# Minibinder design against pyruvate-flavodoxin oxidoreductase

Target, bacterial pyruvate-flavodoxin oxidoreductase: MNIFVFDTEVYSNTGGQASKASNIGQVAQFAAAGKETKKKSLAEIAMSYGYVYVAQIAMGANPAQTIKAIAEAEAYHGPSLIIGYAPCEMHSIKGGMMHCQEEMKKAVACGYWNLFRFNPDNLKEGKPAFILDSKAPAGGYQEFLMNEARYSRLTREFPERATELFERNEAAAKERYEHLLKLVELYK

Starting minibinder: GWYLRLFIIVIHRDKKGRRAIVPINVYIDDDDDDDDLVLVIIETPDGVREAIMTWDELMEYILSLQ

Structure prediction before any mutation:
């Protein structure tokens, strides 16, 4: 009854498992850097239905929040959708698990990924339904992007364009956090 | 277009309480100058399927997997 979705966003063909379909394109270059232009998130689409428990998690960044989200989702009498940030590189153990945990911490700390829980039963009880579990972005966003192979490649191939897109990406992340604060008030 | 990948793990229980895990890959080609439509490639243990749908239709598909 639980659905876990791992949002890996974009895969490089050279580093990925994408070859299973064999017809998947190679590298999603500028679209990956500019994807922060989408107005809806998978989480918000699911929340809009009004009967789905929704959470965003990053286990390496906040294990306690992850455990709480899973426990709440399992107790919920309806469909649930838990969306996890999952850095790609699942096929290699060199730097694997420890590196992935550090990436999750950085992603949450800089605001690239946000942690929250949405329990629609609380709407019926007049309790806060949307709980924001992550803090405001603490900086380091550009360093986080450069640590990701899919983004750092763009700076080598298209340095001026990549700089523009990365700045827009960071601005969008700040706006996204402000939007999540509004959701806290909306579902209070 | 460009590709986004969702790796989905569906955990469901049969009537005997046994858990079944079904891995599903969804590859999404979302052109930013479009409205709500996406081209998706859905890869399940049973095969590969291609469709054009809205983001809402994709979400309904994902939720229906349980």
């Amino acid at each position: 009854m639980n659905i876990f979705v791992f949002d890996t966003e974009v895969y490089s063909n050279t580093g990925g498992q994408a070859s299973k379909a064999s017809n998947i394109g190679q590298v999603a270059q500028f679209a990956a850097a500019g994807k922060e232009t989408k107005k809806k998130s998978l989480a918000e689409i699911a929340m809009s239905y009004g009967y789905v428990y929704v959470a965003q998690i990053a286990m390496g960044a906040n294990p306690a929040q992850t455990i709480k989200a899973i426990a709440e989702a399992e107790a919920y009498h309806g469909p649930s959708l838990i969306i996890g940030y999952a850095p790609c590189e699942m096929h290699s153990i060199k730097g694997g698990m420890m590196h992935c945990q550090e990436e999750m911490k950085k992603a949450v700390a800089c605001g690239y990924w946000n942690l929250f829980r949405f329990n629609p039963d609380n709407l019926k009880e007049g309790k806060p339904a949307f709980i924001l579990d992550s803090k405001a972005p603490a900086g380091g966003y550009q360093e986080f992007l450069m640590n990701e192979a899919r983004y750092s490649r763009l700076t080598r191939e298209f340095p001026e364009r990549a700089t523009e897109l990365f700045e827009r990406n960071e601005a969008a992340a700040k706006e996204r956090y402000e939007h999540l604060l509004k959701l806290v008030e909306l579902y209070k | 277009g460009w590709y986004l990948r969702l790796f989905i793990i569906v955990i469901h229980r049969d009537k005997k309480g046994r858990r079944a895990i079904v891995p599903i890959n969804v590859y999404i080609d979302d052109d930013d100058d479009d409205d709500d439509l996406v081209l998706v490639i859905i890869e399940t243990p049973d095969g590969v399927r291609e469709a054009i749908m809205t983001w809402d239709e994709l979400m309904e598909y994902i939720l229906s997997l349980q």

All structures and outcomes here are computed predictions, and none has been tested experimentally.

1. Predicted binding after Y3R+F7L remains comparable to that of the starting design, which stays the current lead. On the binder's first strand, Y3 only grazes target E9 and V10, whereas R3 lies against target Y11 and forms a backbone hydrogen bond with it. L7 keeps the backbone pairing with target F6 but loses the packing that F7 provides. The binder shifts and sheds other contacts with target Y11 and L42, so gains and losses may cancel.

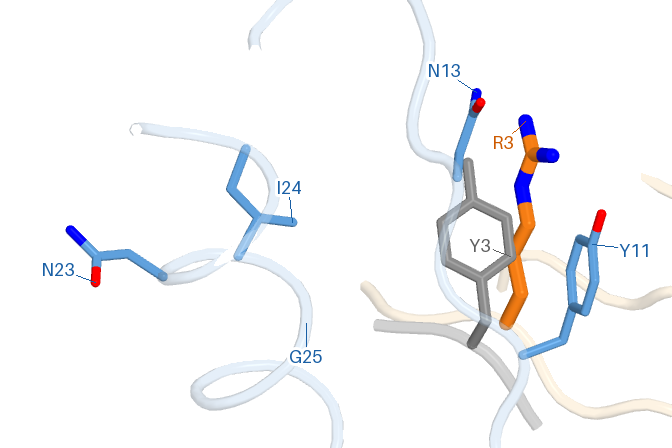
Y3R with target Y11, N13 and I24, showing the old side chain in gray, the new one in orange and target residues in blue. Each close-up shows one of several predicted models, with close polar atoms joined by dashes; some don't hold up in repeat predictions, and the text doesn't count them.

2. R19E+E60S presumably leaves the binder on par with the current lead, and is not kept. Reversing the charge at position 19, on the second strand, removes a salt bridge to target E74. On the helix, the short S60 no longer reaches target Y49. Neither contact appears essential at this stage.

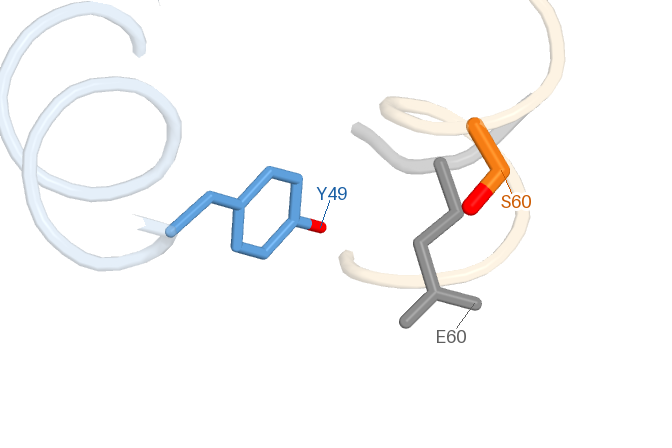
E60S beside target Y49.

3. Computed affinity after W2Q+L4R+Q66H stands level with that of the current lead, which is retained. In a shifted pose, first-strand R4 gains a salt bridge to target D7, which L4 only brushes, but Q2 gives up the tryptophan's packing against target A28 and A31. At the binder's C-terminus, H66 keeps target M1 and loses P79. The new charge pair may simply offset the lost nonpolar contact.

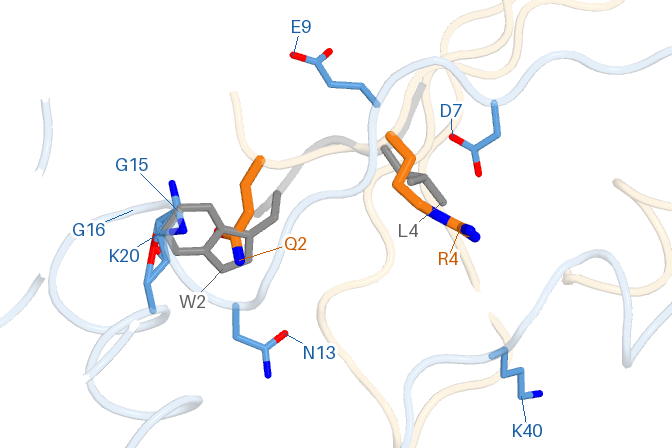
W2Q+L4R with target D7, E9 and N13, the old binder laid onto the new pose.

4. The V10T+Y27F+D36V candidate is likely to bind about as well as the current lead, and is set aside. First-strand T10 picks up a faint contact with target N2, second-strand F27 loses one with target Q17, and loop residue 36 trades a light touch on target K40 for one on K39. The pose shifts, but these residues contribute little before or after, which fits the neutral result.

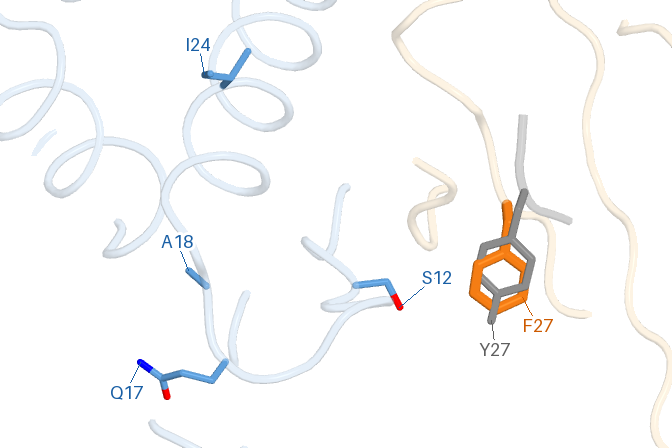
Y27F with target S12, Q17, A18 and I24.

5. Modelled binding after E43D+L63I remains comparable, and the current lead stands. E43, on the binder's third strand, has no consistent target contact, while helix residue L63 rests against target Y49 and V52. The candidate cannot be placed reliably on the target, so the tie is weak evidence that a β-branched isoleucine fits there.

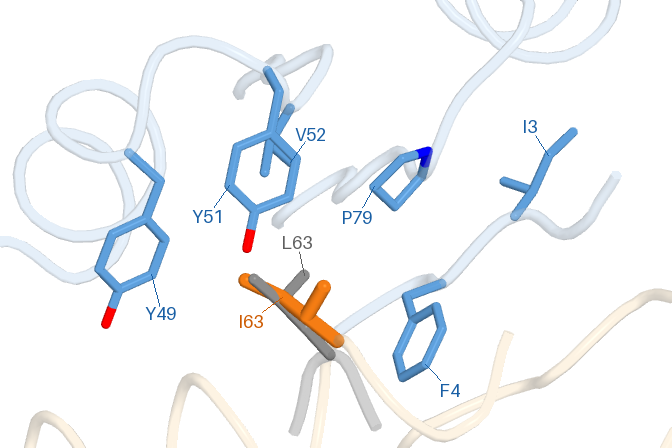
L63I with target Y49, V52 and P79.

6. L6E+F7L is predicted to make the binder superior to the current lead, and both replacements carry forward. On the first strand, E6 keeps the leucine's contact with target V5 and exchanges packing against D7 and L42 for a salt bridge to K39, despite lying near the like-charged D7. L7 preserves both backbone pairing and packing with target F6. As the pose shifts, binder R5 gains salt bridges to target E9 and E36. Better charge pairing is a plausible cause, though neither replacement is tested alone.

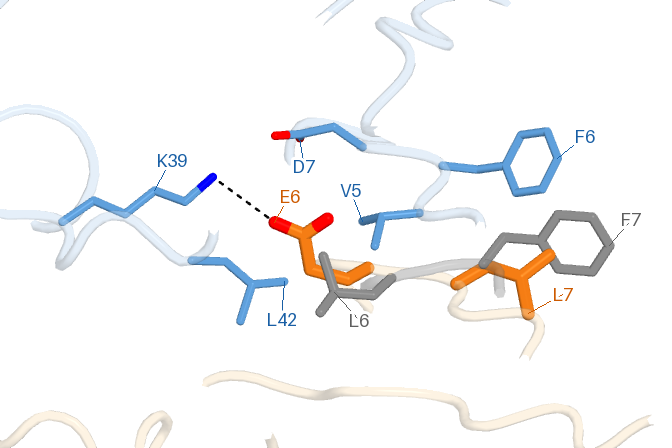
L6E+F7L with target V5, F6, D7, K39 and L42.

7. Expected affinity after I28E+L63M falls below that of the current lead, and the pair is dropped. Second-strand residue 28 stays marginal, brushing target K39 instead of A32 and K35. M63 keeps the leucine's contacts with target Y49, V52 and P79 and adds M1. However, binder E6 loses its bridge to target K39, and binder M59 loses target A46. Those losses may outweigh the methionine's longer reach.

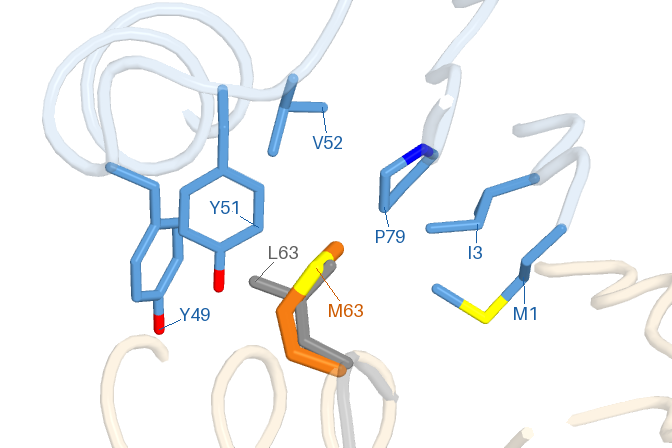
L63M with target M1, Y49, V52 and P79.

8. The R5G+L63M candidate is predicted to bind far less avidly than the current lead, and is discarded. First-strand R5 forms salt bridges with target D7, E9 and E36. Glycine cannot make these and also tends to destabilize strands. No dependable pose emerges, but the milder decline in candidate 7, which shares L63M, suggests that losing the arginine adds to the damage.

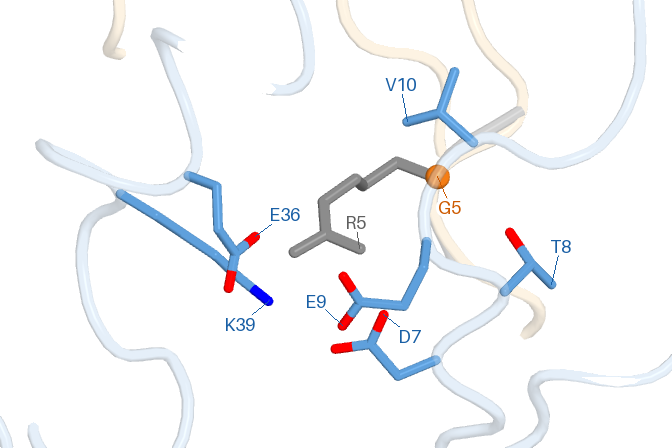
R5G with target D7, E9 and E36, the candidate laid onto the earlier pose.

9. Predicted binding deteriorates after R5N+V10F, so the current lead stays. The binder docks differently: N5 makes a backbone hydrogen bond with target A86 in place of the arginine's salt bridges, and F10 meets target P79 and L81, whereas V10 lies against M1 and I3. The lost charge, the added bulk or both may dislodge the first strand.

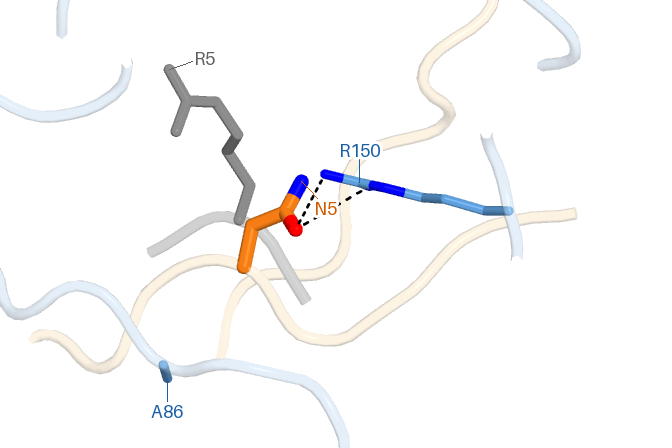
R5N with target A86 and R150, the old binder laid onto the new pose.

10. V10L+L63A is expected to make the binder far inferior to the current lead, and is rejected. In the lead, V10 contacts target M1 and I3, and L63 covers target Y49, V52 and P79. Alanine would leave much of that hydrophobic patch bare, and leucine favors strands less than valine does. These remain inferences, since the candidate's placement is uncertain.

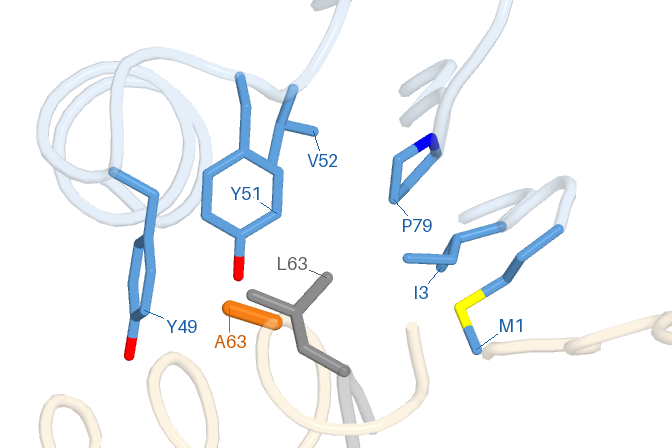
L63A with target Y49, V52 and P79, the candidate laid onto the earlier pose.

11. Computed affinity after I9Y+L63M stands far below that of the current lead, and neither replacement is kept. First-strand I9 pairs with the backbone of target F4 and leans on F6. A larger, more polar tyrosine may disrupt that fit and compound any cost of M63 on the helix, but there is no trustworthy pose to confirm it.

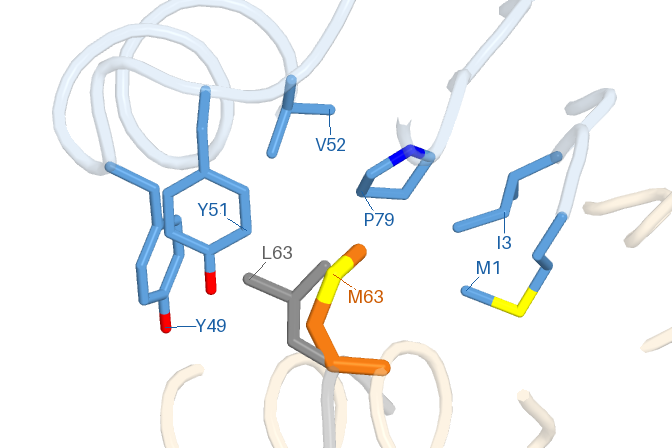
L63M with target M1, I3, Y49 and V52.

12. The L4F+E6A candidate is expected to bind much less avidly than the current lead, and goes no further. On the first strand, L4 only skims target V10 and S12, while E6 contacts target V5 and bridges to K39. Alanine forfeits the charge pair, and phenylalanine might crowd the strand's start. With the binding mode unresolved, the cause is unclear.

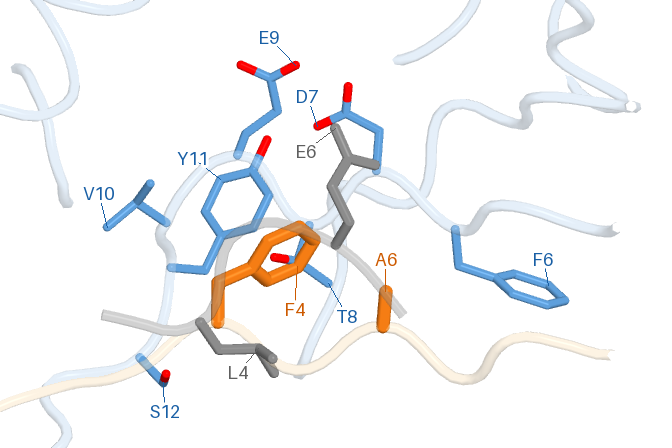
L4F+E6A with target D7, V10 and S12, the candidate laid onto the earlier pose.

13. Modelled binding deteriorates sharply after D30L+E60G, leaving the current lead in place. Loop residue D30 rests on target A28, and helix residue E60 hardly reaches target Y49. Such modest contacts do not explain the drop, and the candidate has no reliable placement. Glycine may weaken the helix, or leucine may disturb the acidic loop.

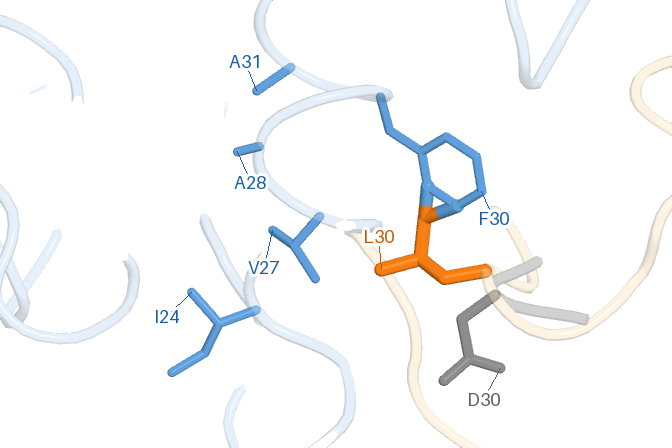
D30L with target V27, A28 and A31.

14. Y3I+D56E is predicted to make the binder superior to the current lead, and is adopted. First-strand I3 gives up the tyrosine's packing against target A28 and just grazes A32. On the helix, E56 keeps the aspartate's salt bridge to target K40 and, being a methylene longer, also reaches I45. Binder E60 gains a hydrogen bond to target Y49. The helix contacts offer a likely explanation, although the replacements are not separated.

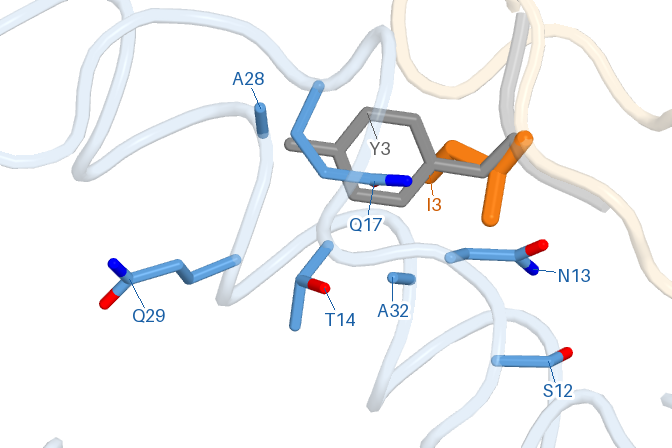
Y3I with target T14, A28 and A32.

15. Expected affinity after E6Y+D30E+D33P stands above that of the current lead, and this candidate takes over. By now E6 has no bridge to target K39 but still sits near the acidic D7. Y6 removes that repulsion, keeps target V5 and D7 and adds L42, while binder R5 regains a salt bridge to D7. In the loop, E30 keeps target A28, adds A32 and hydrogen-bonds to the backbone of Q29; P33, like D33, merely brushes target K35. Strand and loop may both contribute.

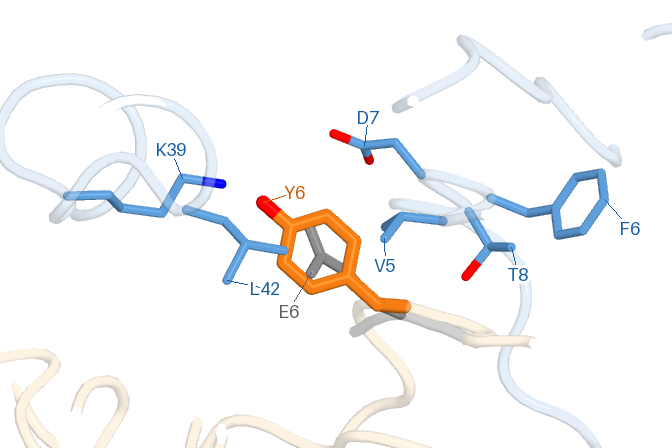
E6Y with target V5, D7, K39 and L42.

16. The I11Y+W55L candidate is predicted to bind more avidly than the current lead, and replaces it. First-strand Y11 retains backbone pairing with target N2 but loses packing against F4. Helix residue L55 lightly touches target I45, whereas W55 lies on K40. Elsewhere, binder D36 gains a salt bridge to target K40 and binder E56 packs against I45. Removing the bulky tryptophan may make room for these contacts, since the replaced residues' own contacts do not explain the gain.

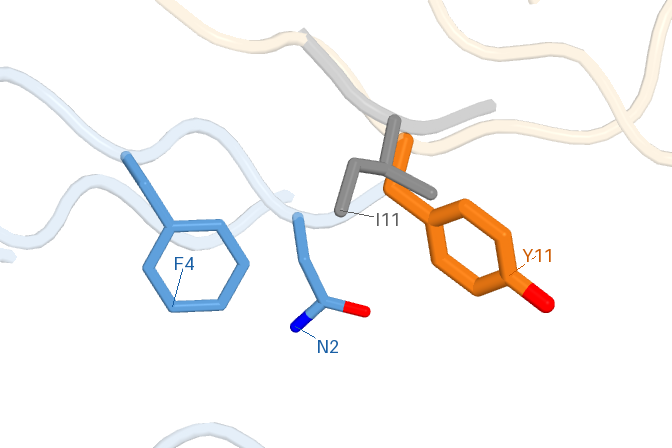
I11Y with target N2 and F4.

17. Computed binding deteriorates greatly after E60F+L63T, and the current lead is kept. On the helix, F60 replaces the glutamate's hydrogen bond to target Y49 with packing and a backbone hydrogen bond. The smaller, polar T63 holds target V52 but loses Y49 and P79. The pose shifts, and despite some gains elsewhere, binder M59 loses target A46 and Y49. A poorer seat for the helix is the probable cause.

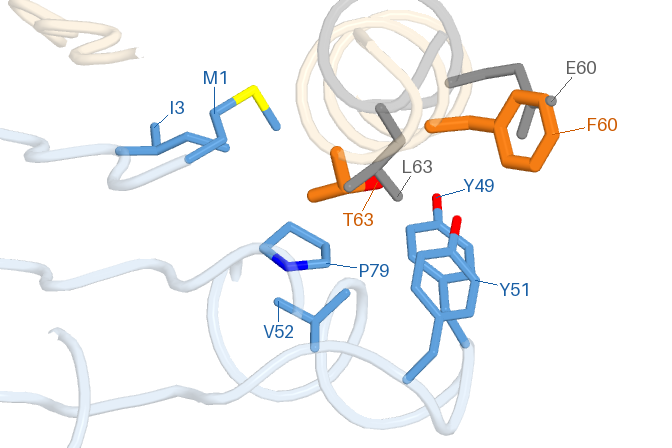
E60F+L63T with target Y49, V52 and P79.

The best design is candidate 16, which accumulates Y3I+L6Y+F7L+I11Y+D30E+D33P+W55L+D56E and is predicted to bind far better than the start, with a confidently modelled interface.

Final sequence: GWILRYLIIVYHRDKKGRRAIVPINVYIDEDDPDDDLVLVIIETPDGVREAIMTLEELMEYILSLQ

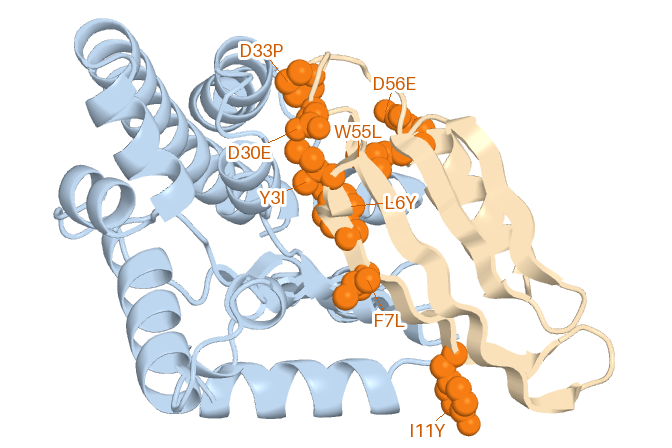
The whole final complex, with the target pale blue, the binder pale orange and side chains that differ from the start as orange spheres.

The predictions favor a binder that pairs a strand with the target's N-terminal strand, with the backbones of binder residues 5, 7, 9 and 11 bonding to target T8, F6, F4 and N2, respectively. Along that strand they favor arginine at 5, facing target D7 and E9, and aliphatic side chains at 7 to 10, near target F6, V5, I3 and M1. At position 6, glutamate features in a gain when it reaches target K39, but the best design has tyrosine, which packs beside target D7 without repelling it.

On the binder's helix, the models favor sizeable hydrophobic side chains: M59 against target L42, I45, A46 and Y49, and L63 against target Y49, V52 and P79. Acidic residues border this patch, with binder E56 and loop residue D36 pairing with target K40, and binder E60 hydrogen-bonding to target Y49. Position 55 does not appear to need an aromatic ring.

Because replacements come in groups, warnings about single positions are tentative. The predictions argue against removing the binder's charge at 5, enlarging 9 or 10, or placing alanine at 6 or glycine at 60. They also favor keeping leucine at 63, since every candidate with methionine, alanine or threonine there fares worse, and the one with isoleucine gives only an uncertain tie.